Scientist: The target is a ubiquitin-like domain-containing protein from Stramenopiles: MQNHSQLRSTMSDETPNDAANAGGEKKAEAITIRVKDQSGEETFFKVKPNTKMEKIFSAYAQRKGVPVSALRFLLDGTRISGDQTPKMLELEDQDQIDCALEQVGGF

The starting binder is an antibody Fv: VH: QVQLQQWGAGLLKPSETLSLTCAVYGGSFSWVTLSWIRQPPGKGLEWIGEILDGRETNYNPSLKSRVTMSVDTSKNQFSLKVSSVTAADTAVYFCARISKGLDTTAVWGKGTTVTVSS VL: QSVLTQPPSASGTPGQRVSISCSGSSSNIGAKDVWWYQQLPGTAPKLLIFDNNQRPSGVPDRFSGSKSGTSASLAISGLRSEDEADYYCAAWDDSLNAGVFGTGTKVTVL

Predicted starting complex, target first:
């Protein structure tokens, strides 16, 4: 009942080799990462721990109708890069990333 | 079409607080930069500060100790306060809204003349 | 010293090409995109160029921008009397954590 206050949007990084790697798949189970914008709206991404964060960033930007270059992504207030992975960042299931507007000039 | 309307007191005495408001019509505060810029008589443009996405503020370091910017999202307005004004704060003050959505736009208010008496 | 330096004036006759330089540093133009504004007398600035060389809708293609290293340039081809205005470059400066406008260039059409 209480999850009705949040708009859910899920992106999944599922690959064809999941079936072929049943035993290995349990070690690399997908986690859900929450991306929260300035309004408090959350978008959910289901990804494997070695998926590059760039994939999440690009999908998020596309959904919001904003160039990915206009956004910055933060973990606990620290900027993270698209070259990192959930494993590198030690992200756990349901962990939150913040998205904010990048300084793009123009004034 | 986005339009900006700005207002505030135009004549101040030294040490007073300058207070200006800018209302945004036809555009939101999401994923935009809201700015204040000033121009002393016969001089160039000086950036005062900005509010990124209605949340994060950045101020000109030379003015930072005296400047506060804020938003009122319920009214689609944002405001500038400059404390302890002097004659050096005499200028035309502009508000602006920058958006990088589908099209890049930069819309400015028409300006408010502020004179600080000597 | 000014962070973004422009020549104080430039002039040309109708039909000529006028170029306006904007000189910065690695902390601003070298790292961030340059925007250009036109300010007609008695009016608010109008966006002319964004992201170094992009024109917003409604800006004629005789206005063009470029950037090399820590310098940027605005060019006005086919100069017209209505181009008589002040022109400002603008960029973010990472060292100051602030927006910066250039010193401004008055273009006169002779």
């Amino acid at each position: 009942m209480q999850n009705h206050s949040q708009l859910r949007s899920t992106m999944s990084d599922e690959t064809p080799n999941d079936a072929a790697n049943a035993g290995g798949e349990k070690k690399a189970e997908a986690i859900t990462i929450r991306v929260k914008d300035q309004s408090g709206e959350e978008t959910f991404f289901k990804v494997k721990p070695n998926t590059k964060m760039e994939k999440i960033f690009s999908a998020y930007a596309q959904r919001k109708g904003v160039p990915v270059s206009a956004l910055r992504f933060l973990l606990d207030g620290t900027r993270i890069s698209g070259d990192q992975t959930p494993k590198m960042l030690e992200l756990e299931d349901q962990d939150q990333i913040d998205c904010a507007l990048e300084q793009v000039g123009g004034f | 079409q986005v339009q900006l309307q700005q207002w505030g007191a135009g004549l101040l005495k030294p040490s007073e607080t300058l207070s200006l408001t800018c209302a945004v019509y036809g555009g939101s505060f999401s994923w935009v930069t809201l700015s204040w810029i000033r121009q002393p008589p016969g001089k160039g443009l000086e950036w005062i500060g900005e509010i990124l996405d209605g949340r994060e503020t950045n101020y000109n370091p030379s003015l930072k100790s005296r400047v506060t910017m804020s938003v009122d999202t319920s009214k689609n307005q944002f405001s500038l306060k400059v404390s302890s004004v002097t004659a050096a704060d005499t200028a035309v003050y502009f508000c602006a809204r920058i958006s990088k959505g589908l099209d890049t736009t930069a819309v400015w208010g028409k300006g408010t003349t502020v004179t600080v008496s000597s | 010293q000014s962070v973004l330096t422009q020549p104080p004036s430039a002039s040309g006759t109708p039909g000529q090409r006028v170029s306006i330089s904007c000189s910065g540093s690695s902390s601003n133009i070298g790292a961030k995109d340059v925007w250009w504004y036109q300010q007609l007398p008695g009016t608010a600035p109008k966006l002319l160029i964004f992201d170094n060389n992009q024109r917003p809708s409604g800006v004629p293609d005789r206005f063009s921008g470029s950037k090399s290293g820590t310098s940027a340039s605005l060019a006005i081809s086919g100069l017209r009397s209505e181009d008589e205005a002040d022109y400002y470059c603008a960029a973010w400066d990472d060292s100051l954590n602030a927006g910066v406008f250039g010193t401004g260039t008055k273009v006169t059409v002779l």

How does it sit?

Colleague: All structures and binding outcomes here are computed, not measured. Numbering is sequential along each chain; H: and L: mark the binder's heavy and light chains, and target residues have no prefix. H:W31 lies against D37, V66, L71 and C99 through L101. The target's tail runs between the chains, its terminal F107 surrounded by H:W47, H:I98, L:A90, L:W92 and L:F101.

Scientist: L:A90 contacts F107 and L:G99 grazes it. How does a variant bind with A to R at L:90 and G to L at L:99?

Colleague: Far more weakly than the start, by prediction. No reliable pose emerges; the larger side chains probably crowd F107.

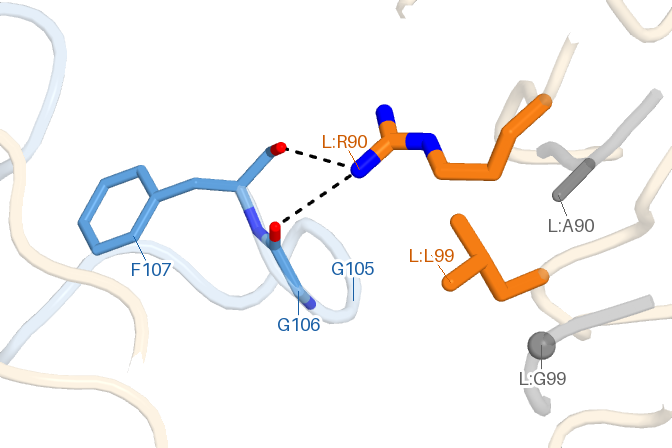
A to R at L:90 and G to L at L:99, old side chains gray and new orange, with target G105, G106 and F107 blue. Here and below, any dashes link polar atoms that lie close in one sampled model; some don't hold up in repeat predictions, and the text doesn't count them.

Scientist: Summarise W to V at H:31, against the V66 patch, with G to I at L:99, beside F107.

Colleague: Greatly reduced predicted binding, with no dependable pose. Valine may leave the patch uncovered, or isoleucine may obstruct the tail.

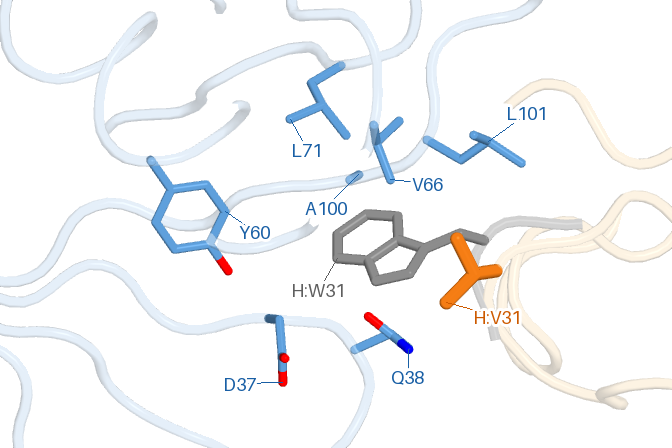
W to V at H:31, overlaid on the earlier pose, with D37, V66 and L71.

Scientist: H:S35 hydrogen-bonds to F107's backbone; L:W92 contacts Q103 and F107. Would S to F at H:35 and W to Q at L:92 hurt?

Colleague: Yes, modelled binding weakens. Phenylalanine touches F107 without that bond, and glutamine keeps only Q103, likely loosening the tail.

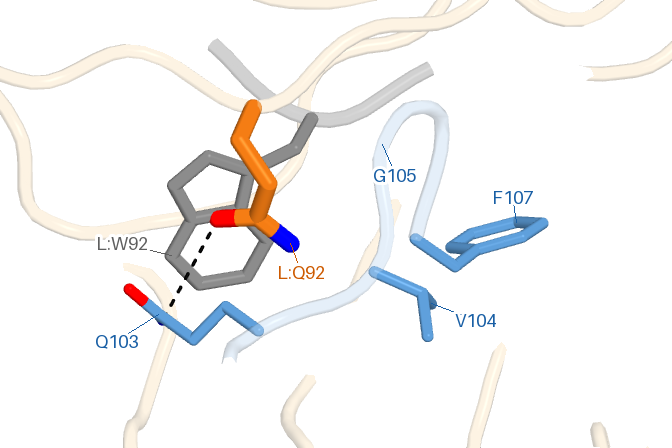
W to Q at L:92, with Q103 and F107.

Scientist: H:T33 brushes L101, and H:G101 brushes G65 and P67. Do T to I at H:33 and G to K at H:101 change the hold?

Colleague: Yes, it is predicted to improve, and both carry forward. Isoleucine makes only light contacts, while lysine hydrogen-bonds to K64's backbone and H:L102 gains a backbone bond with G65. That may steady the loop, though neither replacement is isolated.

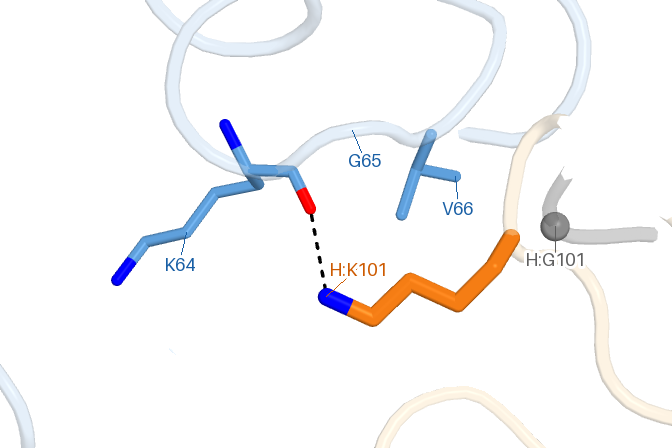
G to K at H:101, with K64, G65 and V66.

Scientist: H:L52 rests on L101, and L:W92 now on Q103 and G105. Better or worse after L to Y at H:52 and W to L at L:92?

Colleague: Worse than the best design so far, the prediction says. Tyrosine shifts to Q103 and leucine lines Q103 through G105. The salt bridge from H:E56 to R72 disappears, a plausible cost.

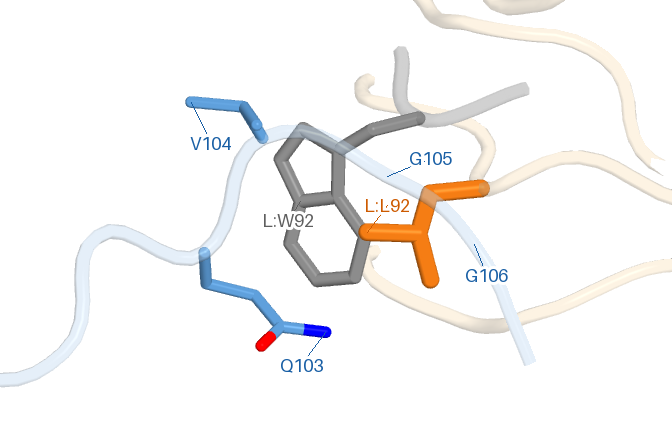
W to L at L:92, with Q103 through G106.

Scientist: Does E to Y at H:56, R72's partner, with W to Q at L:92, over Q103 and G105, weaken or strengthen association?

Colleague: It weakens computed association sharply, leaving the pose uncertain. Losing both charge pairing and aromatic cover could explain that.

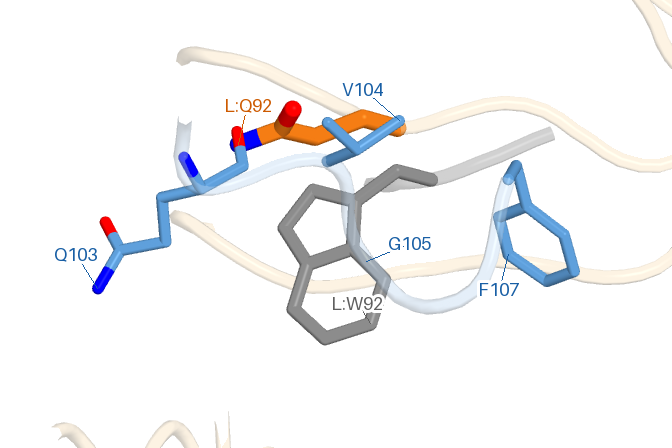
W to Q at L:92, with Q103, V104 and G105.

Scientist: H:K101 bonds to K64's backbone; L:A31 has no stable contact. How do K to L at H:101 and A to L at L:31 compare?

Colleague: Predicted binding is weaker. L:L31 makes no lasting contact either, and H:L101 only skims K64 through V66. Its neighbour H:L102 leaves V66, suggesting a less settled loop.

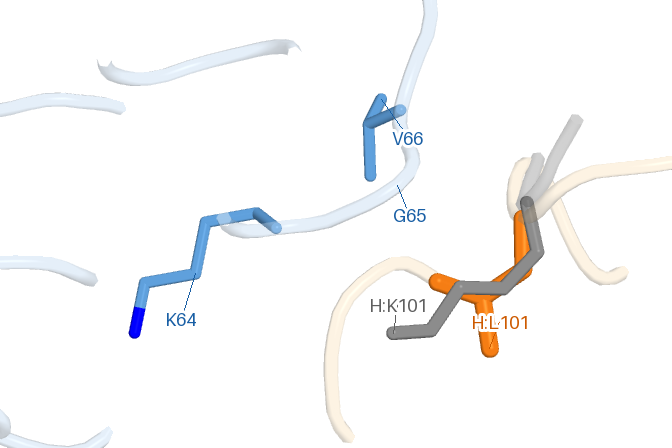
K to L at H:101, with K64, G65 and V66.

Scientist: H:I33 grazes L101, Q103 and G106. L:K32 bonds to Q103's backbone and lies along V104 and G105. What follows from I to Q at H:33 and K to L at L:32?

Colleague: Much reduced binding in the model. Glutamine touches the tail lightly and leucine disengages, probably removing a tether. H:D53 and H:K100 also lose L101.

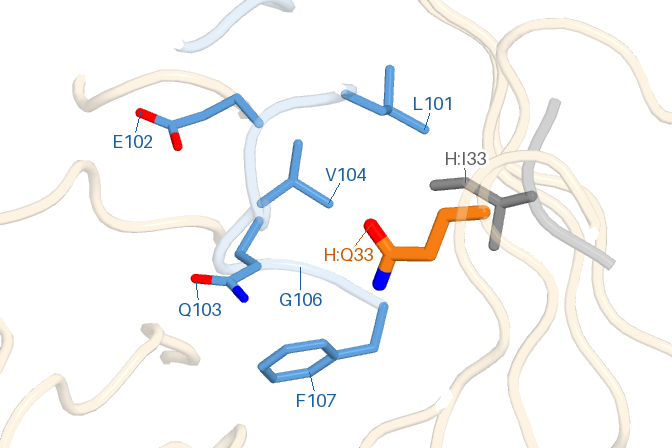
I to Q at H:33, with L101, E102, V104 and F107.

Scientist: Would I to V at H:33, near L101, and K to G at H:101, K64's partner, hurt the grip?

Colleague: Yes, it is expected to weaken. Valine meets L101, V104 and F107, but glycine only brushes G65 and P67, and H:L102 loses its packing along G65 through P67. A more flexible loop may outweigh valine's added contacts.

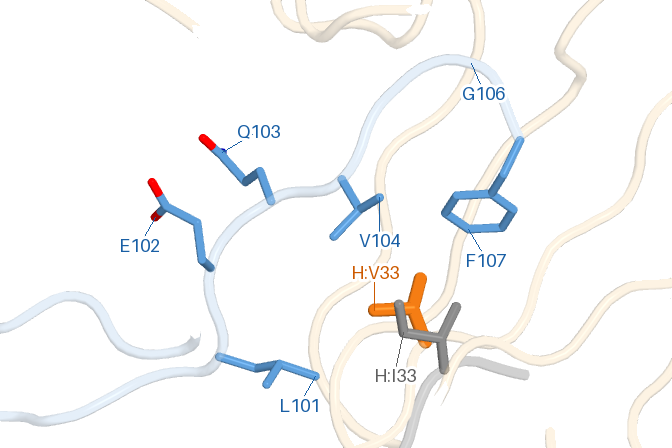
I to V at H:33, with L101, V104 and F107.

Scientist: H:K100 leans on L101, and L:W92 on Q103 and G105. Is the hold different with K to L at H:100 and W to T at L:92?

Colleague: Yes, the predicted hold is far poorer. Threonine bonds to G105's backbone, but leucine makes only glancing contacts and L:A90 loses F107. The tail may be less well seated.

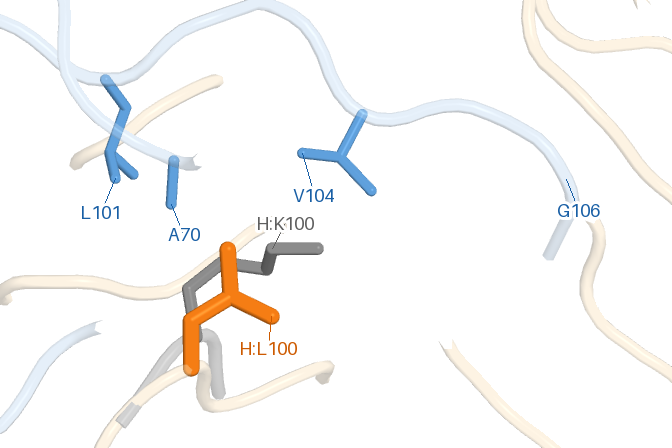
K to L at H:100, with A70, L101 and V104.

Scientist: H:L52 and H:D53 both contact L101, the latter also Q38. Better or worse after L to F at H:52 and D to L at H:53?

Colleague: Far worse, as modelled, without a trustworthy pose. Perhaps this loop lacks room for extra hydrophobic bulk.

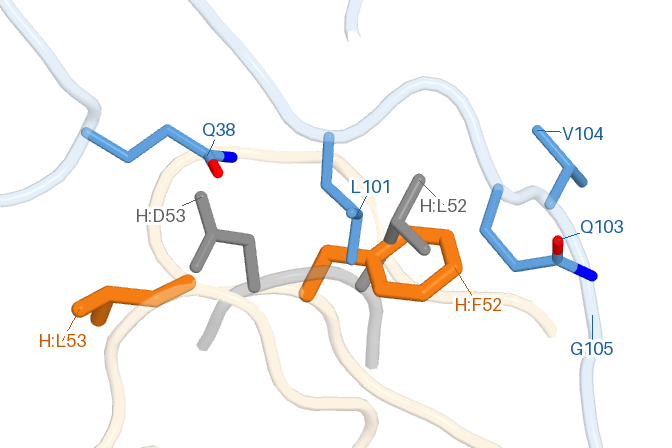
L to F at H:52 and D to L at H:53, with Q38 and L101.

Scientist: H:W31 now covers D37, Y60, K64, V66, L71 and C99. Does W to F at H:31, with W to T at L:92 over Q103 and G105, strengthen or weaken association?

Colleague: It greatly weakens predicted association. Phenylalanine misses C99, while threonine touches V104 and bonds to G105's backbone. L:Y37 loses its bond to F107, so both patch and tail may suffer.

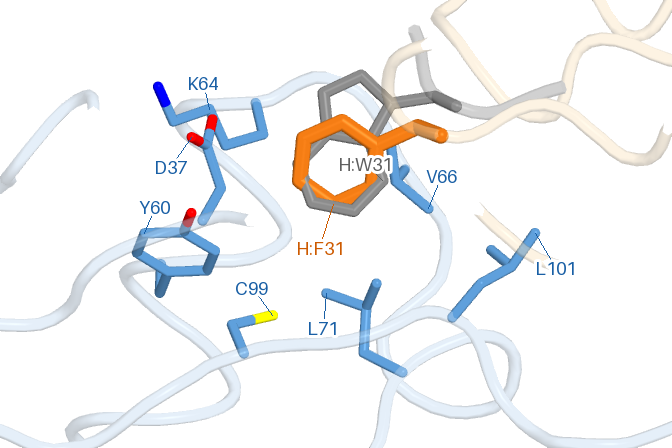
W to F at H:31, with Y60, V66, L71 and C99.

Scientist: How does that same W to F at H:31 fare with R to G at H:55, where arginine contacts Q38 and bonds to its backbone?

Colleague: It is computed to bind more weakly. Phenylalanine keeps only K64, V66 and L71, glycine loses Q38, and H:E50 loses its bond to Q103. The smaller ring probably fills the patch less well, though glycine may share the blame.

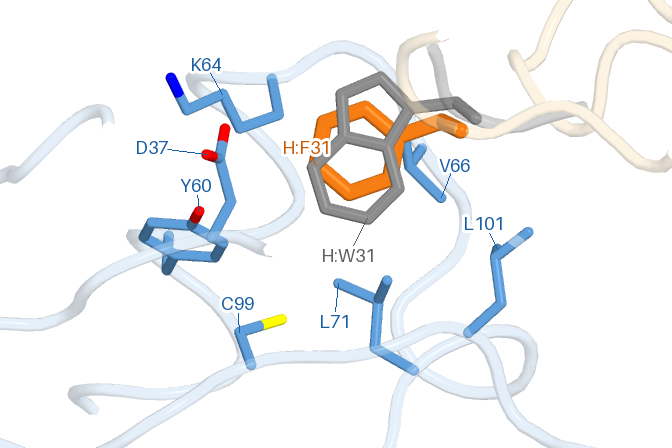
W to F at H:31, with D37, K64, V66 and L71.

Scientist: Summarise L to W at H:52 and K to M at H:100, both positions touching L101.

Colleague: Sharply reduced predicted binding and no settled pose. Every variant with an aromatic at H:52 has lost ground, suggesting crowding, although each carries a second replacement.

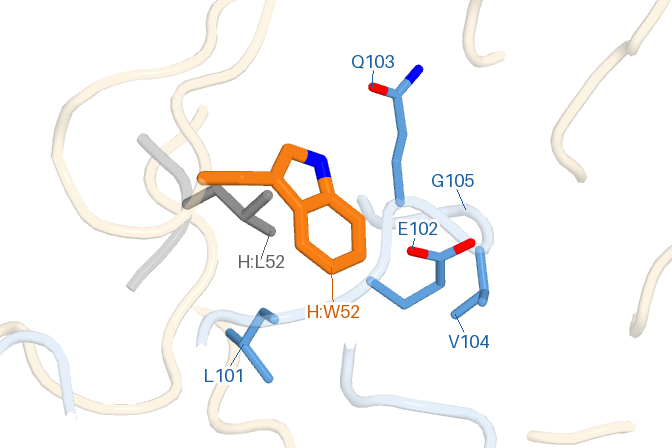
L to W at H:52, with L101 through G105.

Scientist: H:V32 grazes L101, and H:E56 pairs with R72. Would V to W at H:32 and E to Q at H:56 hurt?

Colleague: Yes, severely in the prediction, which finds no convincing placement. Neutral glutamine cannot form the salt bridge, and tryptophan may distort its own loop.

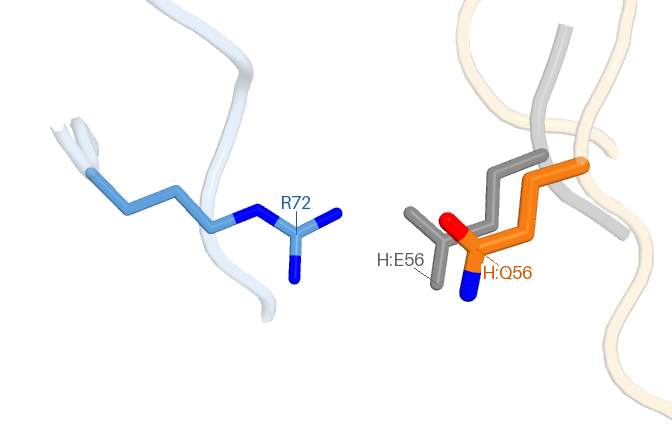
E to Q at H:56, overlaid on the earlier pose, with R72.

Scientist: H:D53 contacts Q38 and L101; L:V100 just reaches F107. Do D to G at H:53 and V to F at L:100 alter the hold?

Colleague: Yes, the modelled hold improves, and both are kept. Each new residue only brushes the same partners, while H:W31 gains L101 and H:L102 loses V66 and P67. These contacts don't clearly explain the gain.

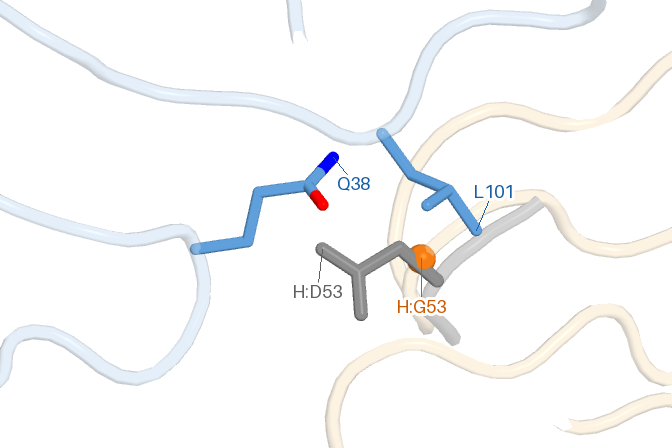
D to G at H:53, with Q38 and L101.

Scientist: H:D103 has no consistent contact, and L:D33 shares a backbone hydrogen bond with V104. Better or worse after D to P at H:103 and D to N at L:33?

Colleague: Better, by prediction, so both stay. Proline also sits off the target, and asparagine keeps the V104 bond. H:L102 regains P67, while H:K101 loses its K64 bond. Proline may stiffen the loop, or shedding negative charge may help.

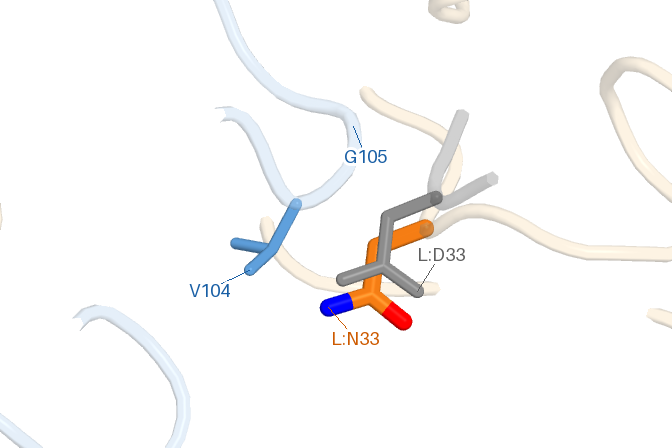
D to N at L:33, with V104 and G105.

Scientist: Which design is best overall?

Colleague: That last variant, predicted to bind far better than the start, with a confidently modelled interface. It carries H:I33, H:G53, H:K101, H:P103, L:N33 and L:F100.

Its sequence: VH: QVQLQQWGAGLLKPSETLSLTCAVYGGSFSWVILSWIRQPPGKGLEWIGEILGGRETNYNPSLKSRVTMSVDTSKNQFSLKVSSVTAADTAVYFCARISKKLPTTAVWGKGTTVTVSS VL: QSVLTQPPSASGTPGQRVSISCSGSSSNIGAKNVWWYQQLPGTAPKLLIFDNNQRPSGVPDRFSGSKSGTSASLAISGLRSEDEADYYCAAWDDSLNAGFFGTGTKVTVL

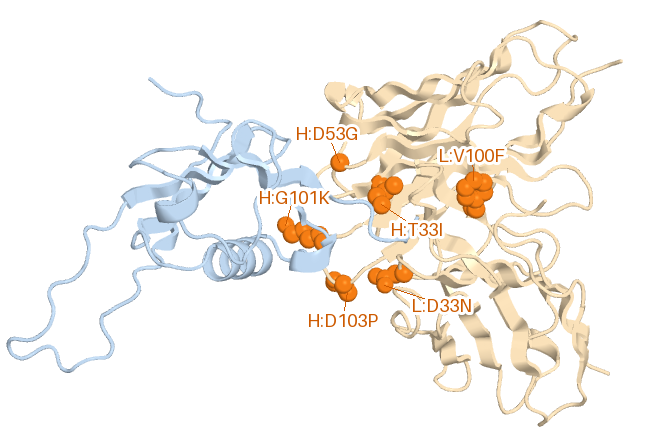
The final complex, target pale blue and binder pale orange, with side chains differing from the start as orange spheres.

Scientist: What does this target want from a binder?

Colleague: The predictions favor tryptophan at H:31 on the V66 and L71 patch, and an uncrowded, largely hydrophobic pocket for F107 from H:W47, H:I98, L:W35, L:A90 and L:F101. Along the tail they favor tryptophan at L:92, hydrogen bonds from H:E50, L:K32, L:N33 and L:Y37, and H:L52 and H:K100 against L101. Around the edge, they favor acidic H:E56 facing R72, H:R55 reaching Q38, and H:L102's backbone meeting G65.

They disfavor bulk at L:90 and L:99, aromatics at H:52, a neutral H:56, and smaller residues at H:31 or L:92. Every variant pairs two replacements, so each single-position preference remains an inference.